# Design review: a minibinder for a 21 kDa protein-like target

The target was a 21 kDa protein-like sequence from Pentapetalae, possibly one domain of the full protein.

Target sequence: MKMLRFLLFILHFSHFTKGKKPITSSSSSSTDLVSTSCFHASYPNICIKTLSSYNYVINTPKDLAKAAVNVSFSRAKKASNFLIKLKLQSKREKGALIDCIEQIGDSMDELRKALSELKHLHKGNGFKLQMSNLETWVSAALTNEDTCLDGFKEINGKVRYDVKRKITNVAKVTSNALYLINQLDVRS

Starting binder: SILEALRRIIRRSPLNSPELHRAAAALLRNLSRRQRFRVIALLGRYGRRAQRRGADRDEVRRMFEAIVRDLPDADEVRAQLERALE

Structure prediction before any mutation:
Amino acid sequence: MKMLRFLLFILHFSHFTKGKKPITSSSSSSTDLVSTSCFHASYPNICIKTLSSYNYVINTPKDLAKAAVNVSFSRAKKASNFLIKLKLQSKREKGALIDCIEQIGDSMDELRKALSELKHLHKGNGFKLQMSNLETWVSAALTNEDTCLDGFKEINGKVRYDVKRKITNVAKVTSNALYLINQLDVRS
Amino acid sequence: SILEALRRIIRRSPLNSPELHRAAAALLRNLSRRQRFRVIALLGRYGRRAQRRGADRDEVRRMFEAIVRDLPDADEVRAQLERALE
């Protein structure tokens, strides 16, 4: 019945497309681009939740990739502010926190470069180079976020728990952004 | 993990370490496309940190050359490393 309820929603959707292209058209063109594009992402539920608030500006897969990189940048910026405050309160973990603040700063810079590349992304002779640049920078952002988590591997306590919770969230949204960027090359 | 092993080598290695160069080259030769980008990211970050600590760009580029010299796709990997250094 869960699937039937979803299908019933699709059937009501078909009512408003009556006299037009059949179910195929309504299931492929009228389904939420966020939901369909996030289905195979590393973190599908996070992908849908974080990108659904951008529905006003998402009309194409490129718009979706831009939104995903913006989510990652915003979460990285919030994480940076969190780490700075945590560093002020910490002595034992201060070295690892300093490193992580640098790594998250590098991630933000790489995500900013990715946003700039997405702004100029277009089909043509330079498309493969632009895709390589995007993949390089967003992968670097994700790798910097993972490196921060790795730096706390041998540290026990509340600081590690707080860092892990915050940075894991950033890494998950960045992983989804990387997936959506990779789909631009496949679809295009 | 593969990335964790490379991070450990980076932490103990200067830019001119043959151990680092061999390890990075072996990973770039044998890993999938997605994992290669992650290796390139680590090396780019190491290069940027080294420059912040006083290494010149020629030292970093010599490391990149030592890593890519014998790869079948050396030109492509070199370009990716230069982008990651930016």

Every structure and binding effect described here was predicted by a model, and none was measured.

## 1. F37L and V77T

With F37L in helix 3 and V77T in helix 5, the candidate scored far below its parent, the starting binder. F37 had rested against target E135 and T136, while V77 had no stable contact. The model could not place the mutant reliably, so neither mutation could be singled out, and both were dropped.

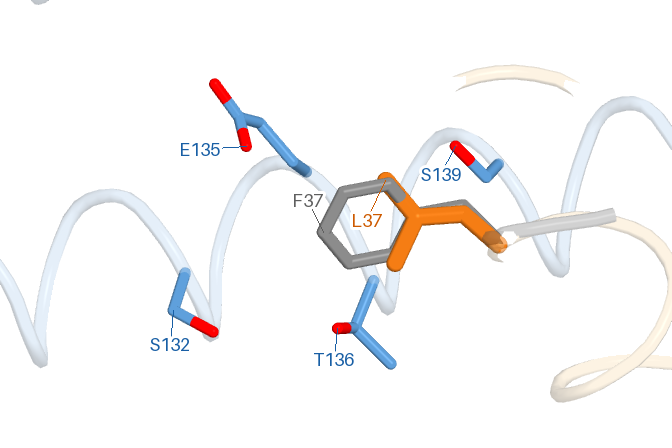
F37L beside target S132, E135, T136 and S139, with the old side chain gray, the new one orange and target residues blue. Each close-up shows one of several predicted models, with close polar atoms joined by dashes; some don't hold up in repeat predictions, and the text doesn't count them.

## 2. L15V and Q80N

Pairing the loop mutation L15V with Q80N in helix 5 was predicted to be deleterious. L15 had no lasting target contact, and Q80 only grazed target S132 and T136. Both side chains became shorter, but the resulting binding mode was too uncertain to explain the loss. The parent stayed.

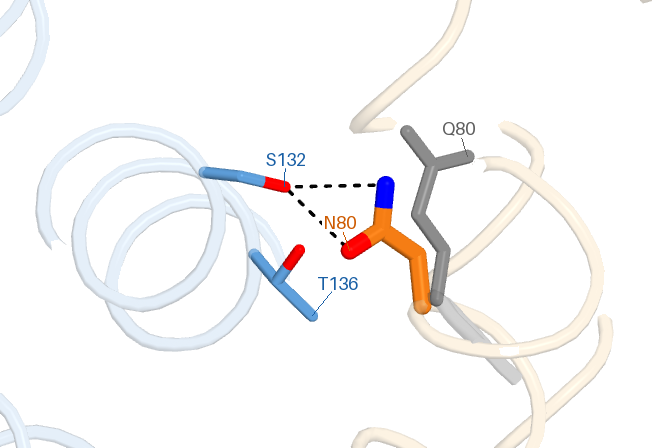
Q80N with target S132 and T136.

## 3. I2V and R69E

I2V in helix 1 and R69E in helix 4 were together predicted to be neutral. Neither position engaged the target consistently before or after, which may be why even a charge reversal was tolerated. The pair was not carried forward.

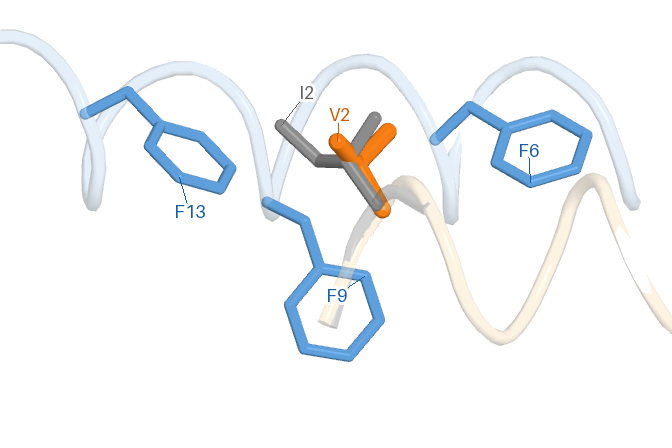
I2V with target F6, F9 and F13, the old binder overlaid on the new pose.

## 4. R7D and R83P

The candidate carrying R7D in helix 1 and R83P in helix 5 was far less likely to bind, by the model. R7 had hydrogen-bonded to target T147 and lain against D150, while R83 had hydrogen-bonded to target N133 and touched T136.

No reliable complex emerged, and either mutation could have been responsible. Aspartate would bring negative charge toward target D150, and proline could disrupt its helix. Both were discarded.

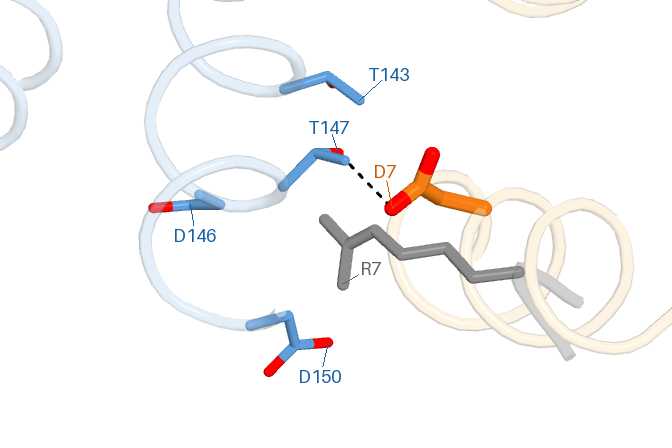
R7D with target T143, D146, T147 and D150.

## 5. Q80R

On its own, Q80R in helix 5 scored below the parent and was not kept. The glutamine had only brushed target S132 and T136. A long, charged arginine may have fitted poorly beside these small, uncharged residues, although the mutant's placement was too doubtful to confirm this.

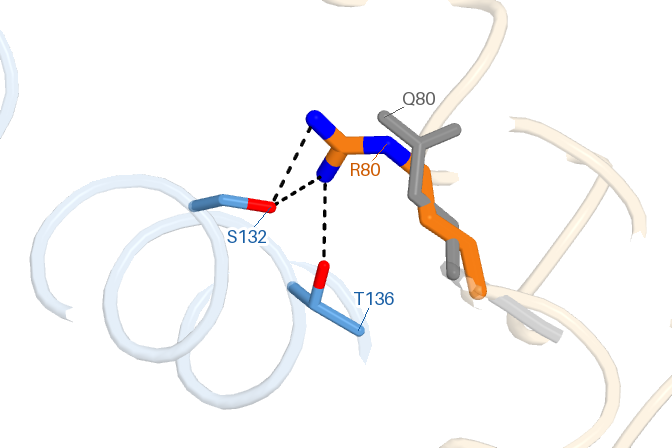
Q80R with target S132 and T136.

## 6. R83A

R83A in helix 5 was predicted to be strongly deleterious. Alanine removed the side chain that had hydrogen-bonded to target N133 and packed against N133 and T136, and the model no longer settled on a binding mode. This parent apparently depended on the arginine, which stayed.

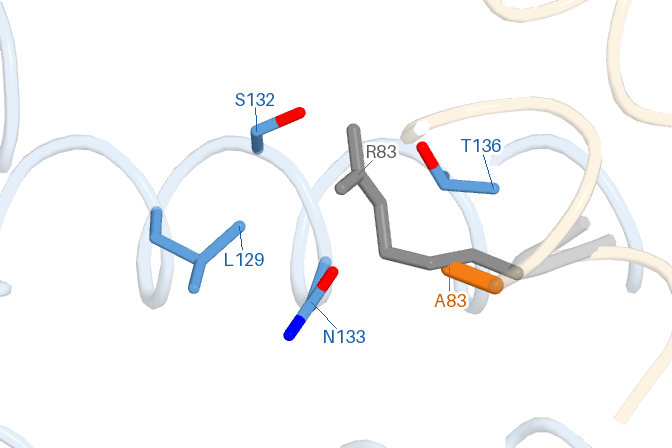
R83A with target L129, S132, N133 and T136.

## 7. S32D and F37L

The loop mutation S32D, combined with F37L in helix 3, scored above the parent and produced its successor. Position 32 had no stable target contact with either residue. The smaller L37 still packed against target E135 but lost phenylalanine's contact with T136.

These contacts did not explain the gain. Aspartate just before a helix can stabilize its first turn, which was one possibility. Since F37L had also appeared in the much poorer candidate 1, leucine could not be credited alone.

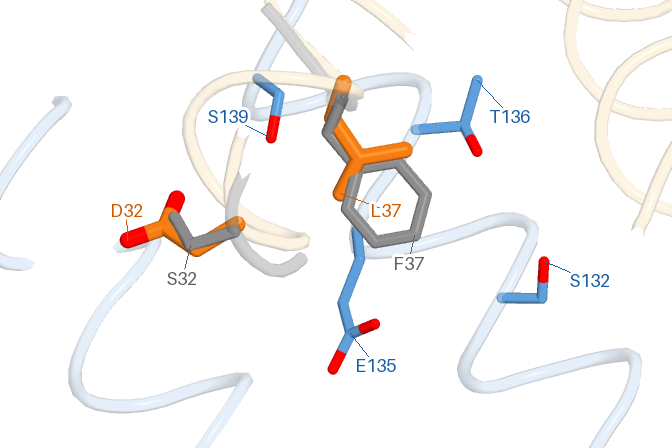
F37L and S32D with target S132, E135, T136 and S139.

## 8. R7K, R11N and L37M

Adding R7K and R11N in helix 1 and L37M in helix 3 made the binder much less likely to bind, by the model. In the parent, R7 hydrogen-bonded to target T147, R11 lightly touched target D150, and L37 leaned on target E135.

Lysine kept the charge at position 7 but offered fewer hydrogen-bond donors, and asparagine removed a positive charge near D150. With three mutations and no trustworthy complex, the cause remained open. None was retained.

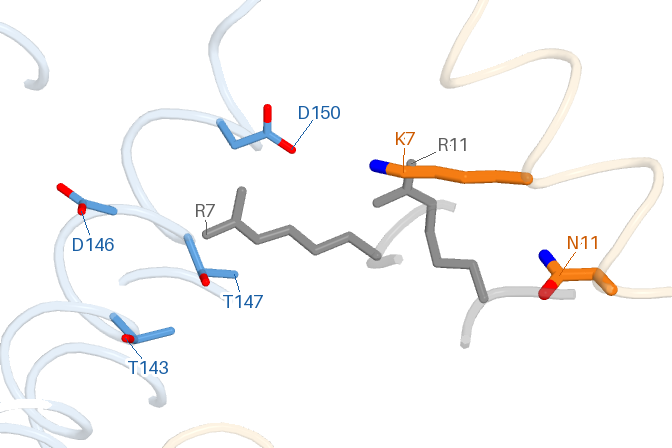
R7K and R11N with target T143, D146, T147 and D150, the variant overlaid on the earlier design's pose.

## 9. R83A

Made in the parent containing S32D and F37L, R83A was predicted to be beneficial and was kept. The arginine's hydrogen bonds to target S132 and N133 gave way to one between the A83 backbone and target W137. Elsewhere, binder R7 gained a salt bridge to target D150.

The same mutation had scored far below its parent in candidate 6, so its effect depended on the surrounding sequence. With S32D and F37L present, a small side chain may have let helix 5 settle closer to W137.

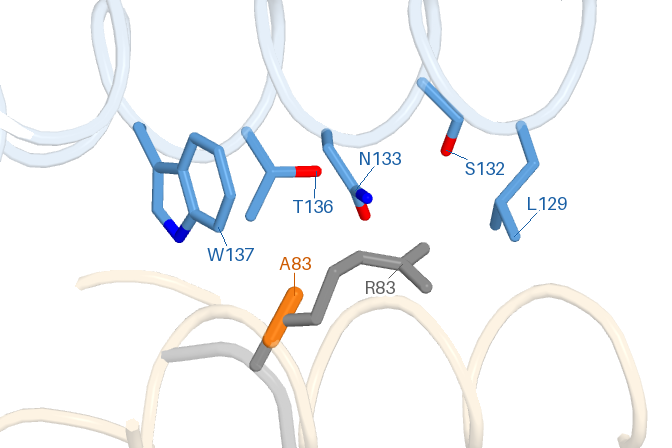
R83A with target L129, S132, N133, T136 and W137.

## 10. R48K

R48K in helix 3 scored above the parent and was carried forward. Arginine had formed salt bridges with target D106 and E110. Lysine kept only the one to E110 and sat near the like-charged target K113. The contacts therefore offered no clear reason for the gain, though they suggested that bridging both acids was unnecessary.

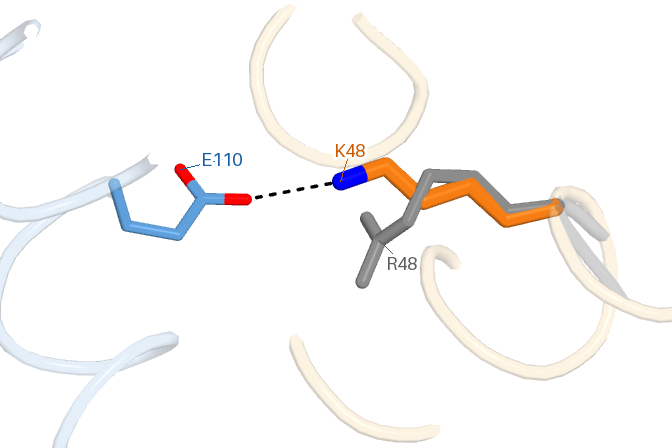
R48K with target E110, the old binder overlaid on the new pose.

## 11. L42P

The model rated L42P, within helix 3, as far less likely to bind. L42 had packed against target T143, and the mutant could not be positioned with confidence. Proline probably both gave up that packing and distorted the binder's main contact helix. Leucine stayed.

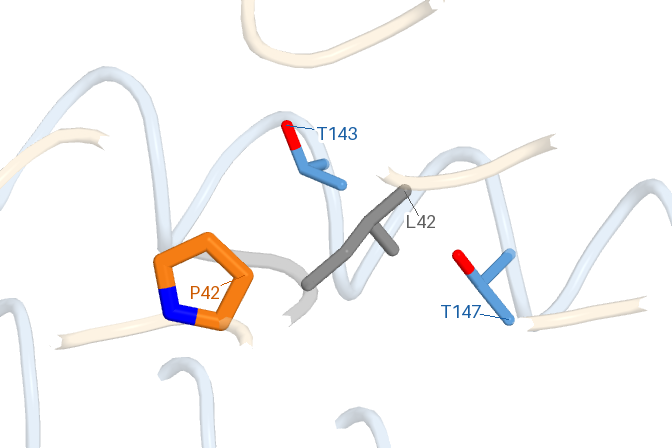
L42P with target T143 and T147.

## 12. Q80N

Tested alone in helix 5, Q80N was predicted to be neutral and was not adopted. Asparagine hydrogen-bonded to target S132, where glutamine had only skimmed S132 and T136. An exposed hydrogen bond competes with water and may add little. The result hinted that L15V had caused the loss in candidate 2, but the parents differed.

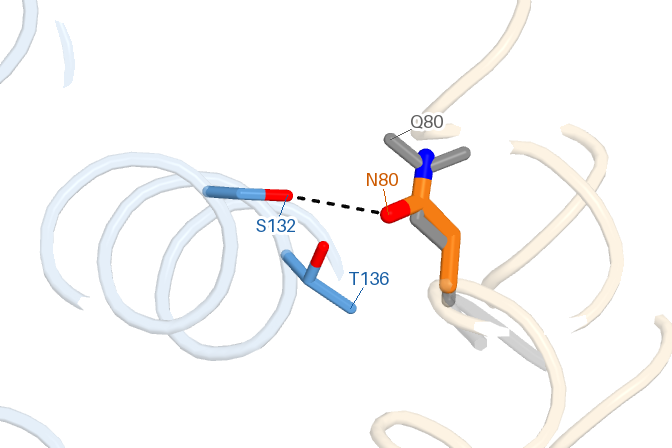
Q80N with target S132 and T136.

## 13. L42Q and E86D

L42Q in helix 3, together with E86D at the C-terminus, scored far below the parent. L42 had lain against target T143, and the E86 backbone had hydrogen-bonded to target K113. No dependable binding mode was found.

Aspartate preserved the charge and backbone at position 86, so the likelier cause was the loss of hydrophobic packing at 42, consistent with L42P. The pairing left this unproven, and both mutations were dropped.

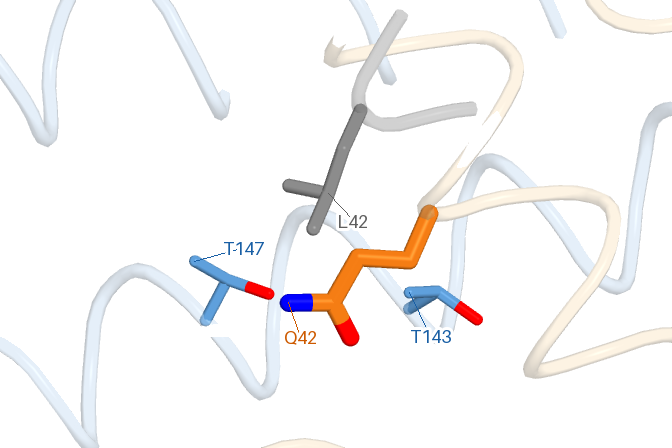
L42Q with target T143 and T147.

## 14. I9L and E86A

With I9L in helix 1 and E86A at the C-terminus, the candidate was more likely to bind, by the model, and became the parent. Position 9 had no persistent target contact before or after. A86 kept the backbone hydrogen bond to target K113, which evidently did not require an acidic side chain. The unchanged contacts left the gain unexplained, and it could not be assigned to either mutation.

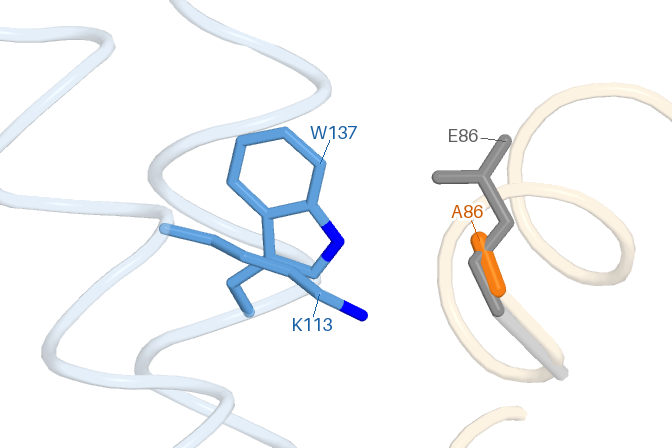
E86A with target K113 and W137.

## 15. G44A, R45Q and E82F

G44A and R45Q in helix 3, with E82F in helix 5, were jointly predicted to be beneficial, and all were kept. R45 had formed salt bridges with target E102 and D106 and packed against Q103. Q45 instead hydrogen-bonded to target T147 and the backbone of T143. Positions 44 and 82 made no regular target contact in either design.

Elsewhere, binder R11 gained a salt bridge to target D150, R52 packed against target E102, and Q80 hydrogen-bonded to target S132. Binder K48 no longer sat close to target K113. Glutamine's amide plausibly suited the threonine patch, and alanine may have stiffened helix 3, but neither effect was isolated.

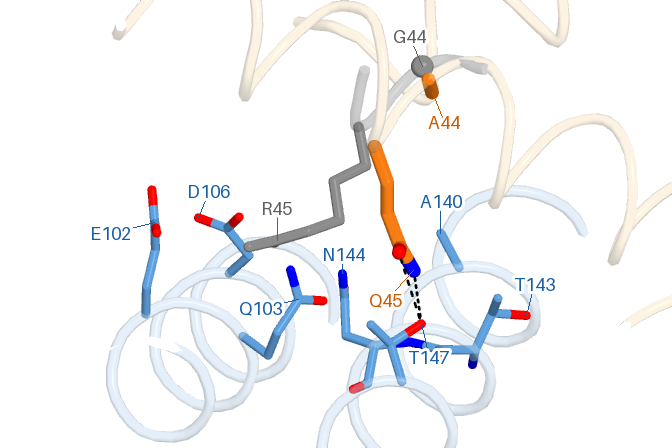
R45Q and G44A with target E102, Q103, D106, A140, T143, N144 and T147.

## The resulting design

Candidate 15 was the best overall. It scored far above the starting binder, and its interface was predicted with confidence. It carried I9L, S32D, F37L, G44A, R45Q, R48K, E82F, R83A and E86A.

Final binder: SILEALRRLIRRSPLNSPELHRAAAALLRNLDRRQRLRVIALLAQYGKRAQRRGADRDEVRRMFEAIVRDLPDADEVRAQLFAALA

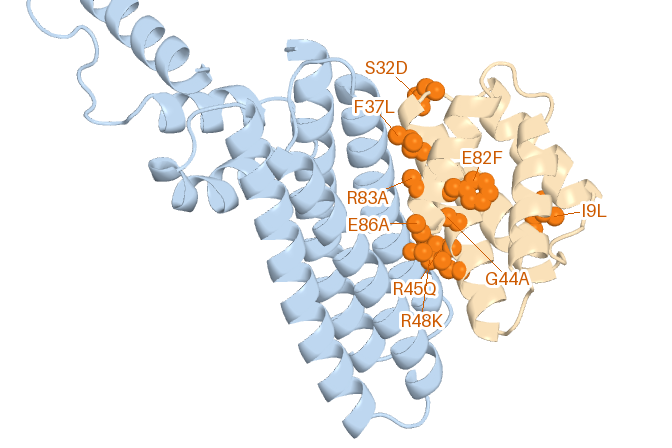
The whole final complex, with the target pale blue, the binder pale orange and side chains that differ from the start as orange spheres.

## What the target wants from a binder

The predictions favored a helix laid across the target's T136, A140 and T143, with nonpolar side chains at binder positions 37, 41 and 42. Beside these, a neutral hydrogen-bonding residue at 45 suited target T143 and T147.

Around that center, the favored designs met the target's acids with positive charge. Binder R33 paired with E135, R38 with D146, K48 with E110, and R52 with E102 and D106. From helix 1, R7 and R11 served target T147 and D150, while E4 paired with target K153. Several of these positions were never varied, so their importance rested on modelled contacts alone.

At the C-terminal end, alanines at binder positions 83 and 86 sufficed for backbone hydrogen bonds to target W137 and K113, although A83 was favored only once S32D and F37L were present. Position 80 accepted either glutamine or asparagine near target S132.

The predictions argued against proline in the contact helices and arginine at 80. Less firmly, because other mutations came with them, they also disfavored a polar residue at 42 and any replacement tried for R7.